# An antibody Fv against 3-oxoacyl-[acyl-carrier-protein] reductase

The target is 3-oxoacyl-[acyl-carrier-protein] reductase, an enzyme of fatty acid synthesis, represented here by a short segment. The site spans several strands, neighbouring loops and a polar helical face.

Target: MSRNALVTGAARSIGRAIALRLARDGLNVAVNDIKASTSGLNKVQQEIEKMGRKSVAITADVSFNKAVETMMQSAAK

Starting Fv: VH: EVQLQESGPSLVKPSQTLSLTCSVTGDSSTIDFVSWIRKFPGNKLEYMGYIFSDVFTGYHPSLKSRISITRDTSKNQYYLQLNSVTTEDTATYYCASWSGDVWGAGTTVTVSS VL: DIVLTQSPATLSVTPGDSVSLSCRASQSIDNTLHWYQQKSHESPRLLIKYASELMSGIPSRFSGSGSGTDFTLSINSVETEDFGMYFCQQRFLALTTFGGGTKLEIK

This is the structural model for those sequences.
Amino acid sequence: MSRNALVTGAARSIGRAIALRLARDGLNVAVNDIKASTSGLNKVQQEIEKMGRKSVAITADVSFNKAVETMMQSAAK
Amino acid sequence: EVQLQESGPSLVKPSQTLSLTCSVTGDSSTIDFVSWIRKFPGNKLEYMGYIFSDVFTGYHPSLKSRISITRDTSKNQYYLQLNSVTTEDTATYYCASWSGDVWGAGTTVTVSS
Amino acid sequence: DIVLTQSPATLSVTPGDSVSLSCRASQSIDNTLHWYQQKSHESPRLLIKYASELMSGIPSRFSGSGSGTDFTLSINSVETEDFGMYFCQQRFLALTTFGGGTKLEIK
């Protein structure tokens, strides 16, 4: 049973480690960071894909922030 | 094994809304990330947008004011809605998995009065 | 925003020839370039992902190379079933884009 997660600041450091750990635990993981970190973020996405999970690398915009808010509200229910 | 299949009208009048459905059959547990792509006359491909999960969407900038991509997980269906169509929206429309390894057969839509 | 320029637009060859198709990106996209084949009345077929990773079931006469801005799809000894359109796709950004295509046709 797959669940989805979002990790912000995911291009490096603690965010990267969290994203990869969640993928190892069987989650599909959307990863987000600032545009300057696009290459690093894409590498995390590719590592998640190599584990057999789905991922998308998103640099933030208005629709991304609204989607995050919606997902957080659904999880609280 | 998963299959994708597009369905919807083949003819739409200018200014109307084009509505297409992508149906997922087979092992649907492997599809949670869908793209819509169209091919124009003249063999040009345009990536229209994606939906990941129920909530993350991204749309081509030229379409952003007119496009909506949604999903109904209970029906294993994905939907494309394109408002205010013109003859320039005449194309073959595909849904595909994000990875690009599974594509629907495509459905040709003509926008004409 | 990321433009992919494919060249040549049309490539006319005889079966048995070896060919190279070019895709150039307007900015560096690392290795995030995929190649597709599309024959008449068929859906696109993914040939190569991440510049050089050949998909399962694709003949070994296909290969890909490049990184950054310059990418090449090579076909050793073209066969009659290889004629059709070839598209590159960047996946550096989640809103991916396609190149304009190269038509591979029989001379």

All structures and binding effects here are inferred by computation, not observed. Numbering is sequential along each chain; H: and L: mark the antibody's heavy and light chains, and unprefixed residues are the target's. Each trial mutates the template, the best design so far.

## Trial 1: H:V55->D

H:V55->D, in CDR-H2, is inferior by the score, so the starting design remains the template. Valine rests against A67, whereas aspartate only grazes K66. A charge probably suits this nonpolar contact poorly.

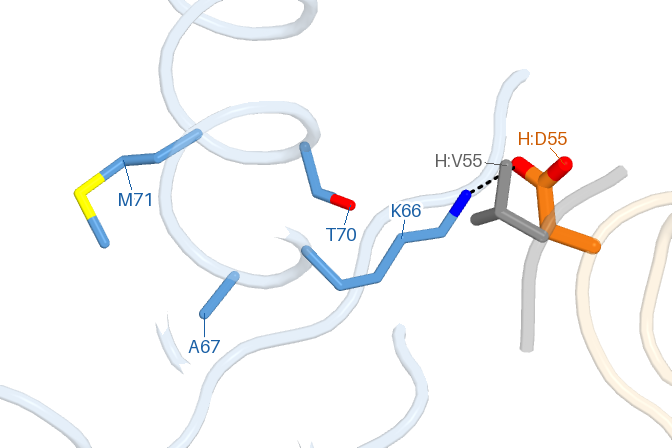
H:V55->D near K66, A67 and M71, with the old side chain gray, the new one orange and target residues blue. Throughout, dashed lines are the polar contacts of just the one model drawn; the description keeps to bonds found in a majority of the models.

## Trial 2: L:T32->K, L:A94->M

L:T32->K (CDR-L1) with L:A94->M (CDR-L3) is far inferior and is dropped. The small originals lightly touch N42/Q46 and V56/A57, respectively. Longer side chains may crowd the interface, but the mutant's pose is too uncertain to tell.

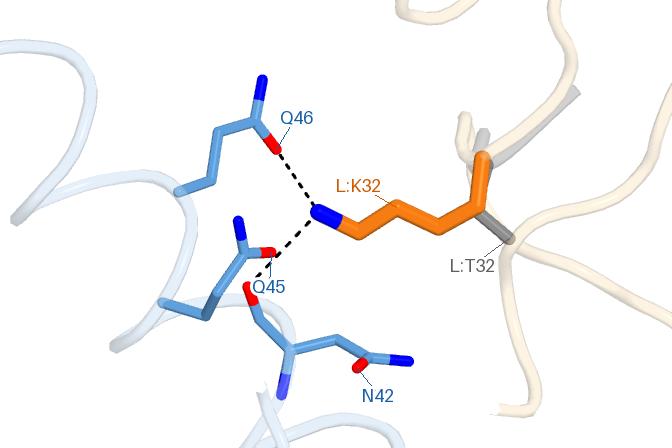
L:T32->K with N42, Q45 and Q46.

## Trial 3: H:I31->D, H:D32->G, H:T57->I, H:S99->Q

Together, H:I31->D, H:D32->G, H:T57->I and H:S99->Q are superior by the score and become the template. In CDR-H1, H:D31 hydrogen-bonds to S2 and N28, replacing isoleucine that had no stable contact, while H:G32 gives up aspartate's bond to N28. H:Q99 (CDR-H3) newly brushes E49 and K54; position H:57 (CDR-H2) still makes no lasting contact. The pose moves, and H:T30 loses its backbone bond to K54. No single mutation can be credited.

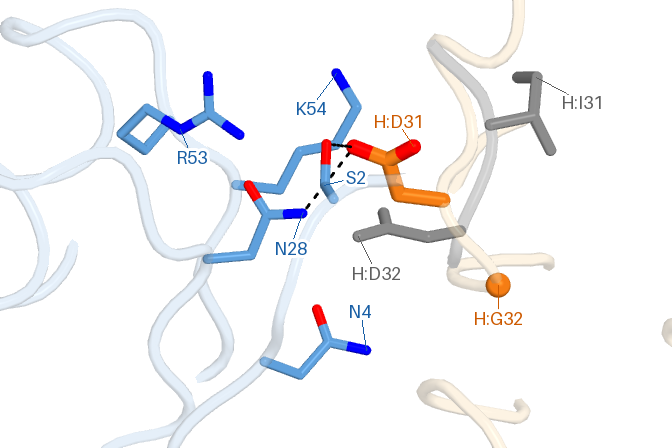
H:I31->D and H:D32->G near S2, N28 and K54.

## Trial 4: H:Y50->S

H:Y50->S, in CDR-H2, proves superior and is carried forward. Tyrosine skims I58, serine has no steady partner, and the pose shifts, separating H:F52 from A30 and H:F56 from L6. These losses do not explain the gain; perhaps removing bulk lets the Fv settle better.

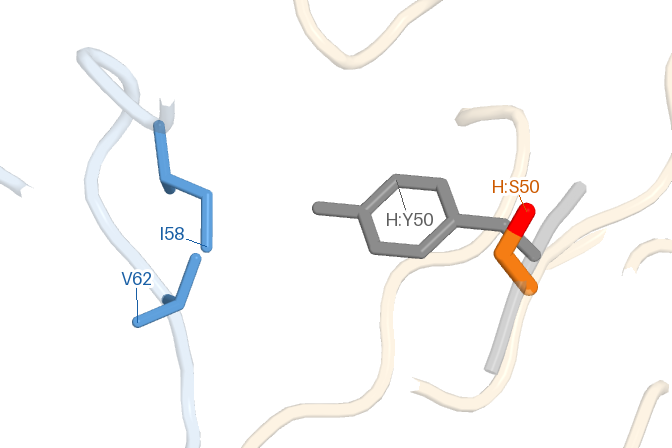
H:Y50->S with I58 and V62.

## Trial 5: H:V55->I, L:T32->N

The pair H:V55->I and L:T32->N is superior by the score, giving a new template. Valine now contacts only L6, whereas the larger isoleucine reaches N4, L6, A30 and M71, a mostly nonpolar patch. Asparagine turns a faint contact into a hydrogen bond with N42, against which L:F92 also packs. Either mutation, or both, could be responsible.

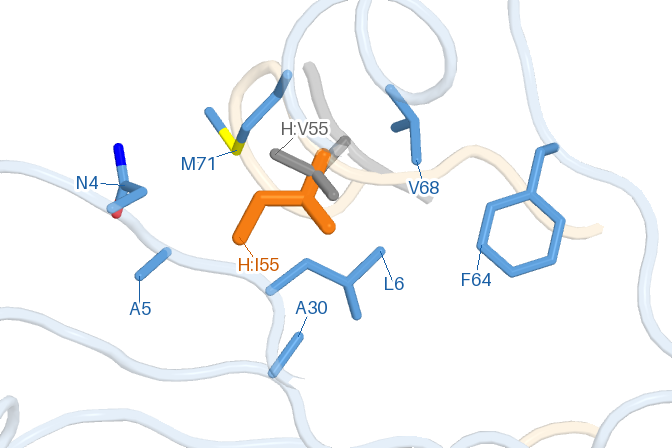
H:V55->I among N4, L6, A30 and M71.

## Trial 6: H:F52->W, H:I55->V, H:Q99->D, L:A94->F

Combining H:F52->W, H:I55->V, H:Q99->D and L:A94->F leaves the score about level, and the template stands. In a shifted pose, tryptophan extends the CDR-H2 contact with V56 to N4, N28–A30, K54 and S55, while L:F94 meets V56, I58 and V62. However, valine loses L6, A30 and M71 while gaining a backbone bond to N65, and aspartate loses the hydrogen bonds H:Q99 now makes to E49 and K54. Gains and losses plausibly cancel.

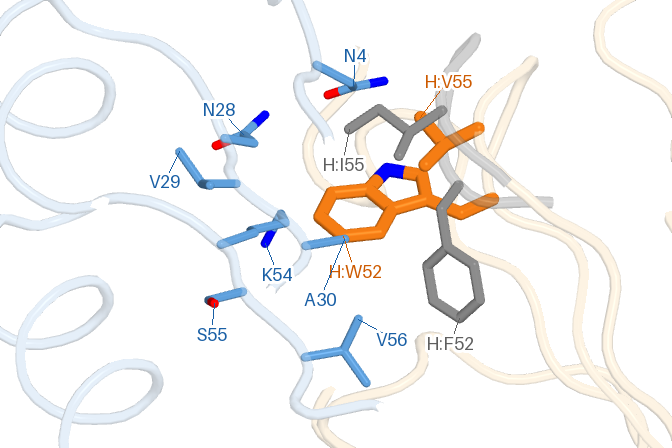
H:I55->V and H:F52->W near N4, A30 and V56.

## Trial 7: H:D54->A, H:F56->L, L:D30->N, L:F92->H

The set H:D54->A, H:F56->L, L:D30->N and L:F92->H is inferior and is discarded. In CDR-H2, alanine loses a faint N4 contact, and leucine keeps I58 and F64 but not S63. L:N30 (CDR-L1) preserves the hydrogen bond to S39, but L:H92 (CDR-L3) no longer lies against that residue. The pose shifts, breaking the H:S53–N4 bond. Reduced coverage by both phenylalanine replacements may contribute.

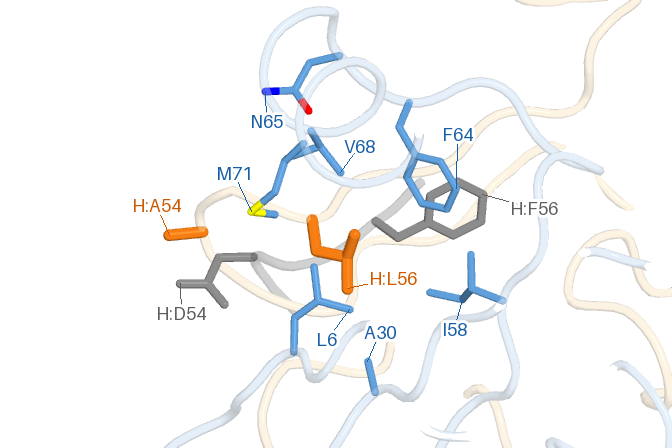
H:F56->L and H:D54->A near I58 and F64.

## Trial 8: H:I57->L

With H:I57->L the score is essentially unchanged, so isoleucine stays. It has no steady contact, and leucine merely grazes F64 and N65, suggesting a peripheral position.

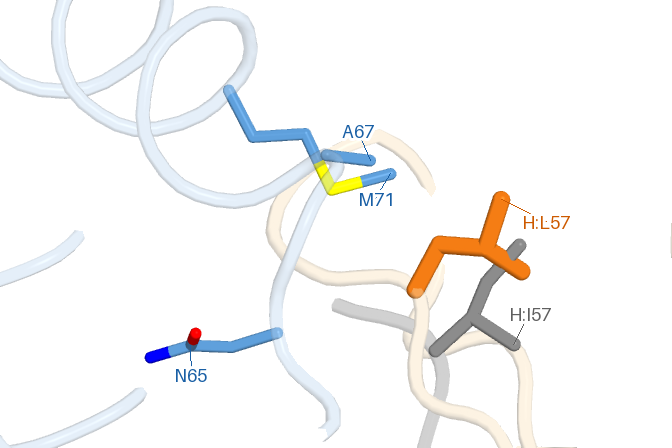
H:I57->L with N65, A67 and M71.

## Trial 9: H:D31->E, H:F56->I, H:W98->V, L:F92->Y

H:D31->E, H:F56->I, H:W98->V and L:F92->Y are jointly far inferior and are not kept. As the pose moves, glutamate leaves N28 and K54, isoleucine retains only a trace of F64 contact, and H:V98 (CDR-H3) loses tryptophan's contact with V56. Tyrosine adds a hydrogen bond to the S39 backbone, apparently too little to offset the heavy-chain losses.

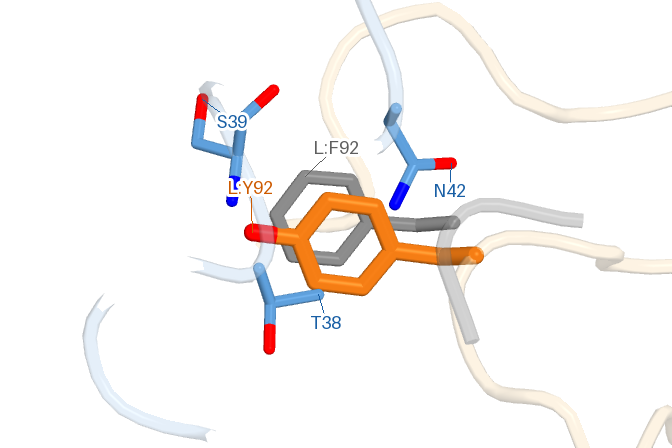
L:F92->Y with T38, S39 and N42.

## Trial 10: L:L93->Q

L:L93->Q, in CDR-L3, scores on a par with the template, which is retained. A slight touch on T38 gives way to one on A57, so polarity seems to matter little here.

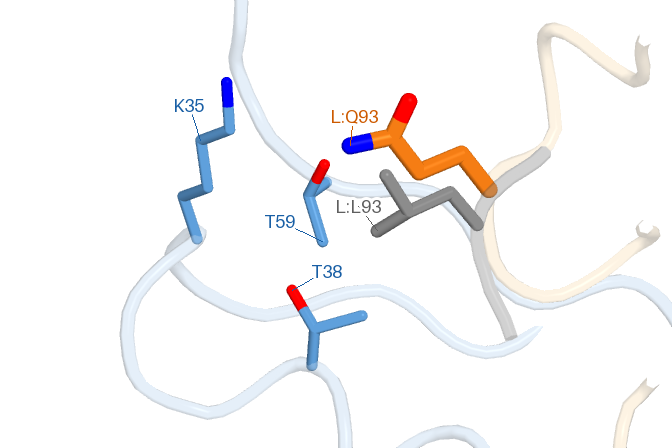
L:L93->Q with K35, T38 and T59.

## Trial 11: L:D30->W

By the score, L:D30->W is inferior, and aspartate stays. Tryptophan covers T38, S39 and N42 but sacrifices the hydrogen bond to S39. L:F92 loses its S39 contact and backbone bond to N42, suggesting that the two rings compete. H:D31 gains a salt bridge to K54, but H:Q99 loses its bond there.

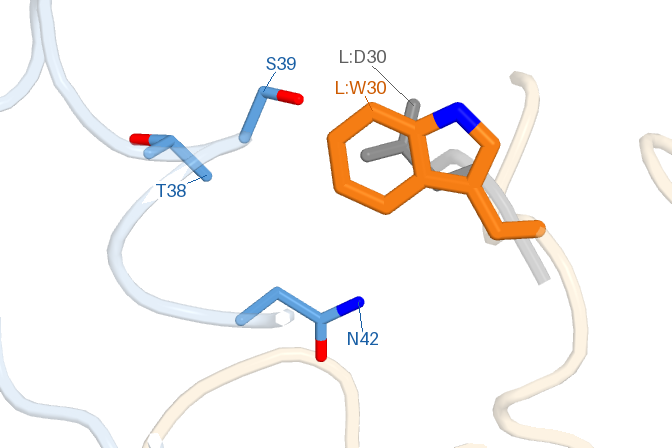
L:D30->W with T38, S39 and N42.

## Trial 12: H:F33->A, H:F56->I

H:F33->A with H:F56->I is far inferior, leaving the template in place. The CDR-H1 ring spans K54, S55 and V56, whereas alanine scarcely reaches V56. Isoleucine holds none of I58, S63 and F64. H:F52 finds new contacts in the altered pose, but these apparently cannot replace two broad aromatic surfaces.

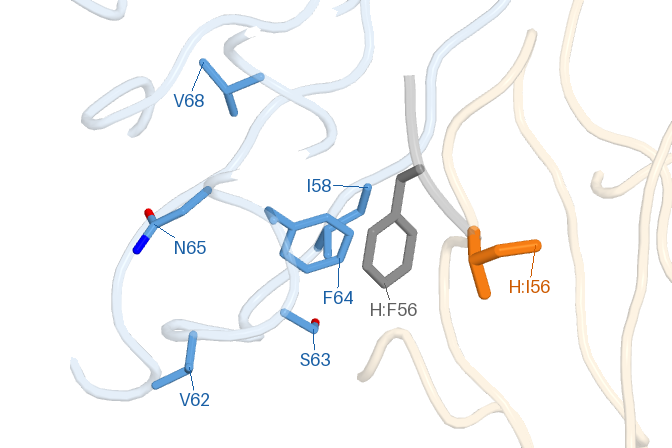
H:F56->I near I58, S63 and F64.

## Trial 13: H:Q99->K

H:Q99->K alone is far inferior by the score and is rejected. Glutamine's amide can donate a hydrogen bond to E49 and accept one from K54. Lysine cannot accept, may be repelled by K54, and only brushes V56. H:D31 and H:F33 also lose K54.

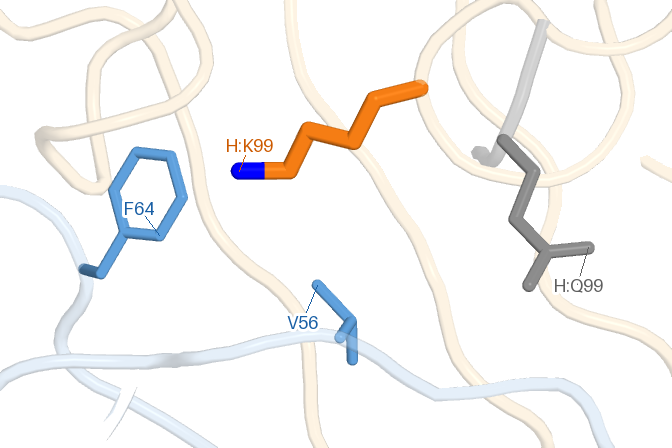
H:Q99->K with V56 and F64, the old binder overlaid on the new pose.

## Trial 14: H:D31->Q, H:D54->R, H:I55->K, L:D30->Y

The combination H:D31->Q, H:D54->R, H:I55->K and L:D30->Y comes out far inferior and is set aside. Glutamine loses N28 and K54, arginine finds no stable partner, and tyrosine forfeits the S39 hydrogen bond. Lysine abandons isoleucine's patch, where burying a charge would probably be costly. The individual effects cannot be separated.

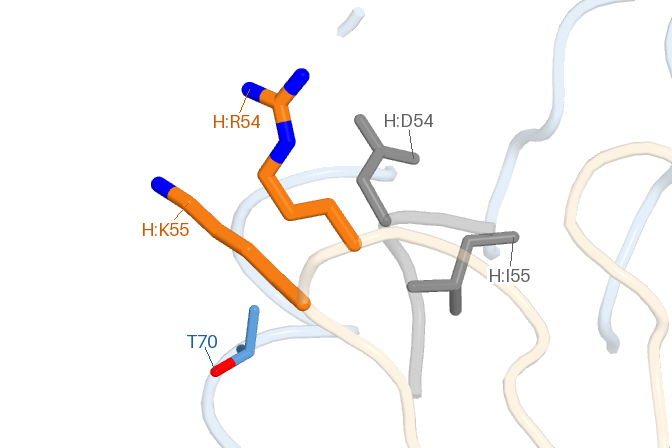
H:I55->K and H:D54->R with T70, the old binder overlaid on the new pose.

## Trial 15: H:F33->A, L:A94->N

Pairing H:F33->A with L:A94->N is far inferior; neither is adopted. L:N94 gains a backbone bond to A57 and contacts I58 and V62. Alanine, however, keeps only K54, and H:Q99 loses both hydrogen bonds. As in trial 12, the missing ring is a likely but unisolated cause.

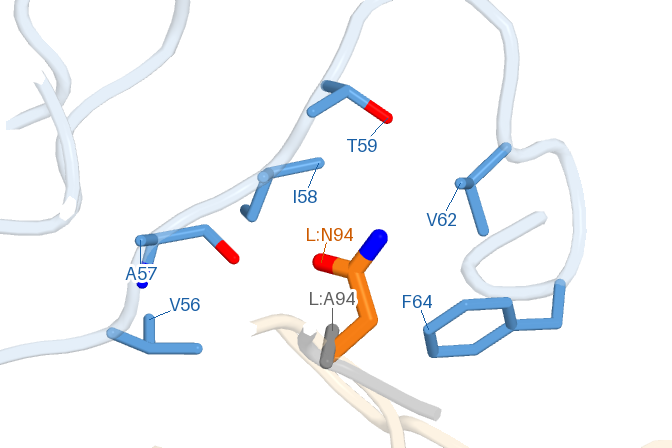
L:A94->N near A57, I58 and V62.

## Trial 16: H:F52->V, H:F56->V, L:D30->F, L:F92->T

H:F52->V, H:F56->V, L:D30->F and L:F92->T together are far inferior by the score, so the template holds. In a shifted pose, H:V52 only skims N4 and V56, and H:V56 has no steady contact. L:F30 trades its hydrogen bond for packing against S39 and N42, while L:T92 keeps only the backbone bond to N42. The small branched side chains probably cover too little surface.

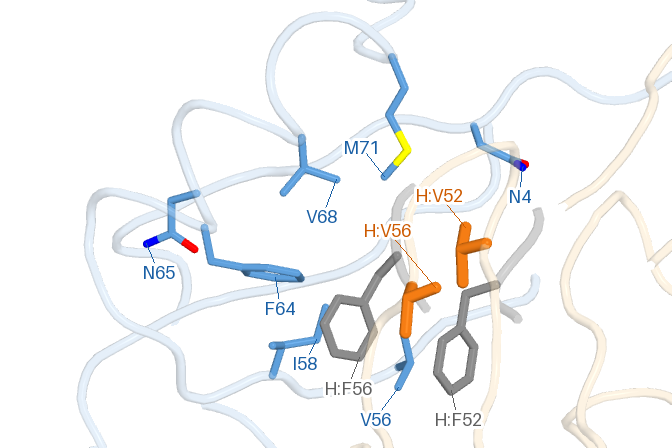
H:F56->V and H:F52->V near V56, I58 and F64.

## What this target wants

The best design is the template from trial 5, carrying H:I31->D, H:D32->G, H:Y50->S, H:V55->I, H:T57->I, H:S99->Q and L:T32->N. It is far superior to the start by the score, with a confidently predicted interface.

Final Fv: VH: EVQLQESGPSLVKPSQTLSLTCSVTGDSSTDGFVSWIRKFPGNKLEYMGSIFSDIFIGYHPSLKSRISITRDTSKNQYYLQLNSVTTEDTATYYCASWQGDVWGAGTTVTVSS VL: DIVLTQSPATLSVTPGDSVSLSCRASQSIDNNLHWYQQKSHESPRLLIKYASELMSGIPSRFSGSGSGTDFTLSINSVETEDFGMYFCQQRFLALTTFGGGTKLEIK

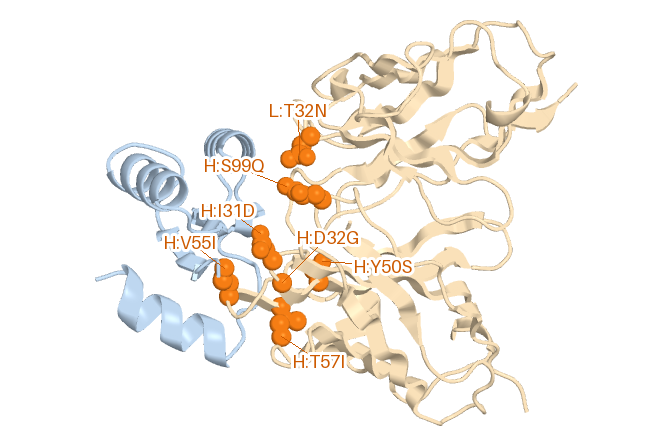
The final complex, with the target pale blue, the binder pale orange and side chains that differ from the start as orange spheres.

Over the strands and adjoining loops, the predictions favor broad hydrophobic side chains: H:F33, H:F52 and H:W98 around V56, H:F56 against I58 and F64, and H:I55 among L6, A30 and M71. They also favor a small residue at H:50.

Elsewhere they favor well-placed polar groups: H:Q99 bridging E49 and K54, H:D31 beside N28 and K54, and H:S53 bonding to N4. Along the helix, L:D30, L:N31 and L:N32 bond to S39, Q46 and N42, respectively, L:Y50 bonds to Q45 and E49, and L:F92 supplies an aromatic face. H:57 and L:93 tolerate the substitutions tried.

The predictions argue against charge at H:55, lysine at H:99 and bulky rings at L:30. They also disfavor shrinking the interface aromatics, although that evidence comes entirely from combined mutations.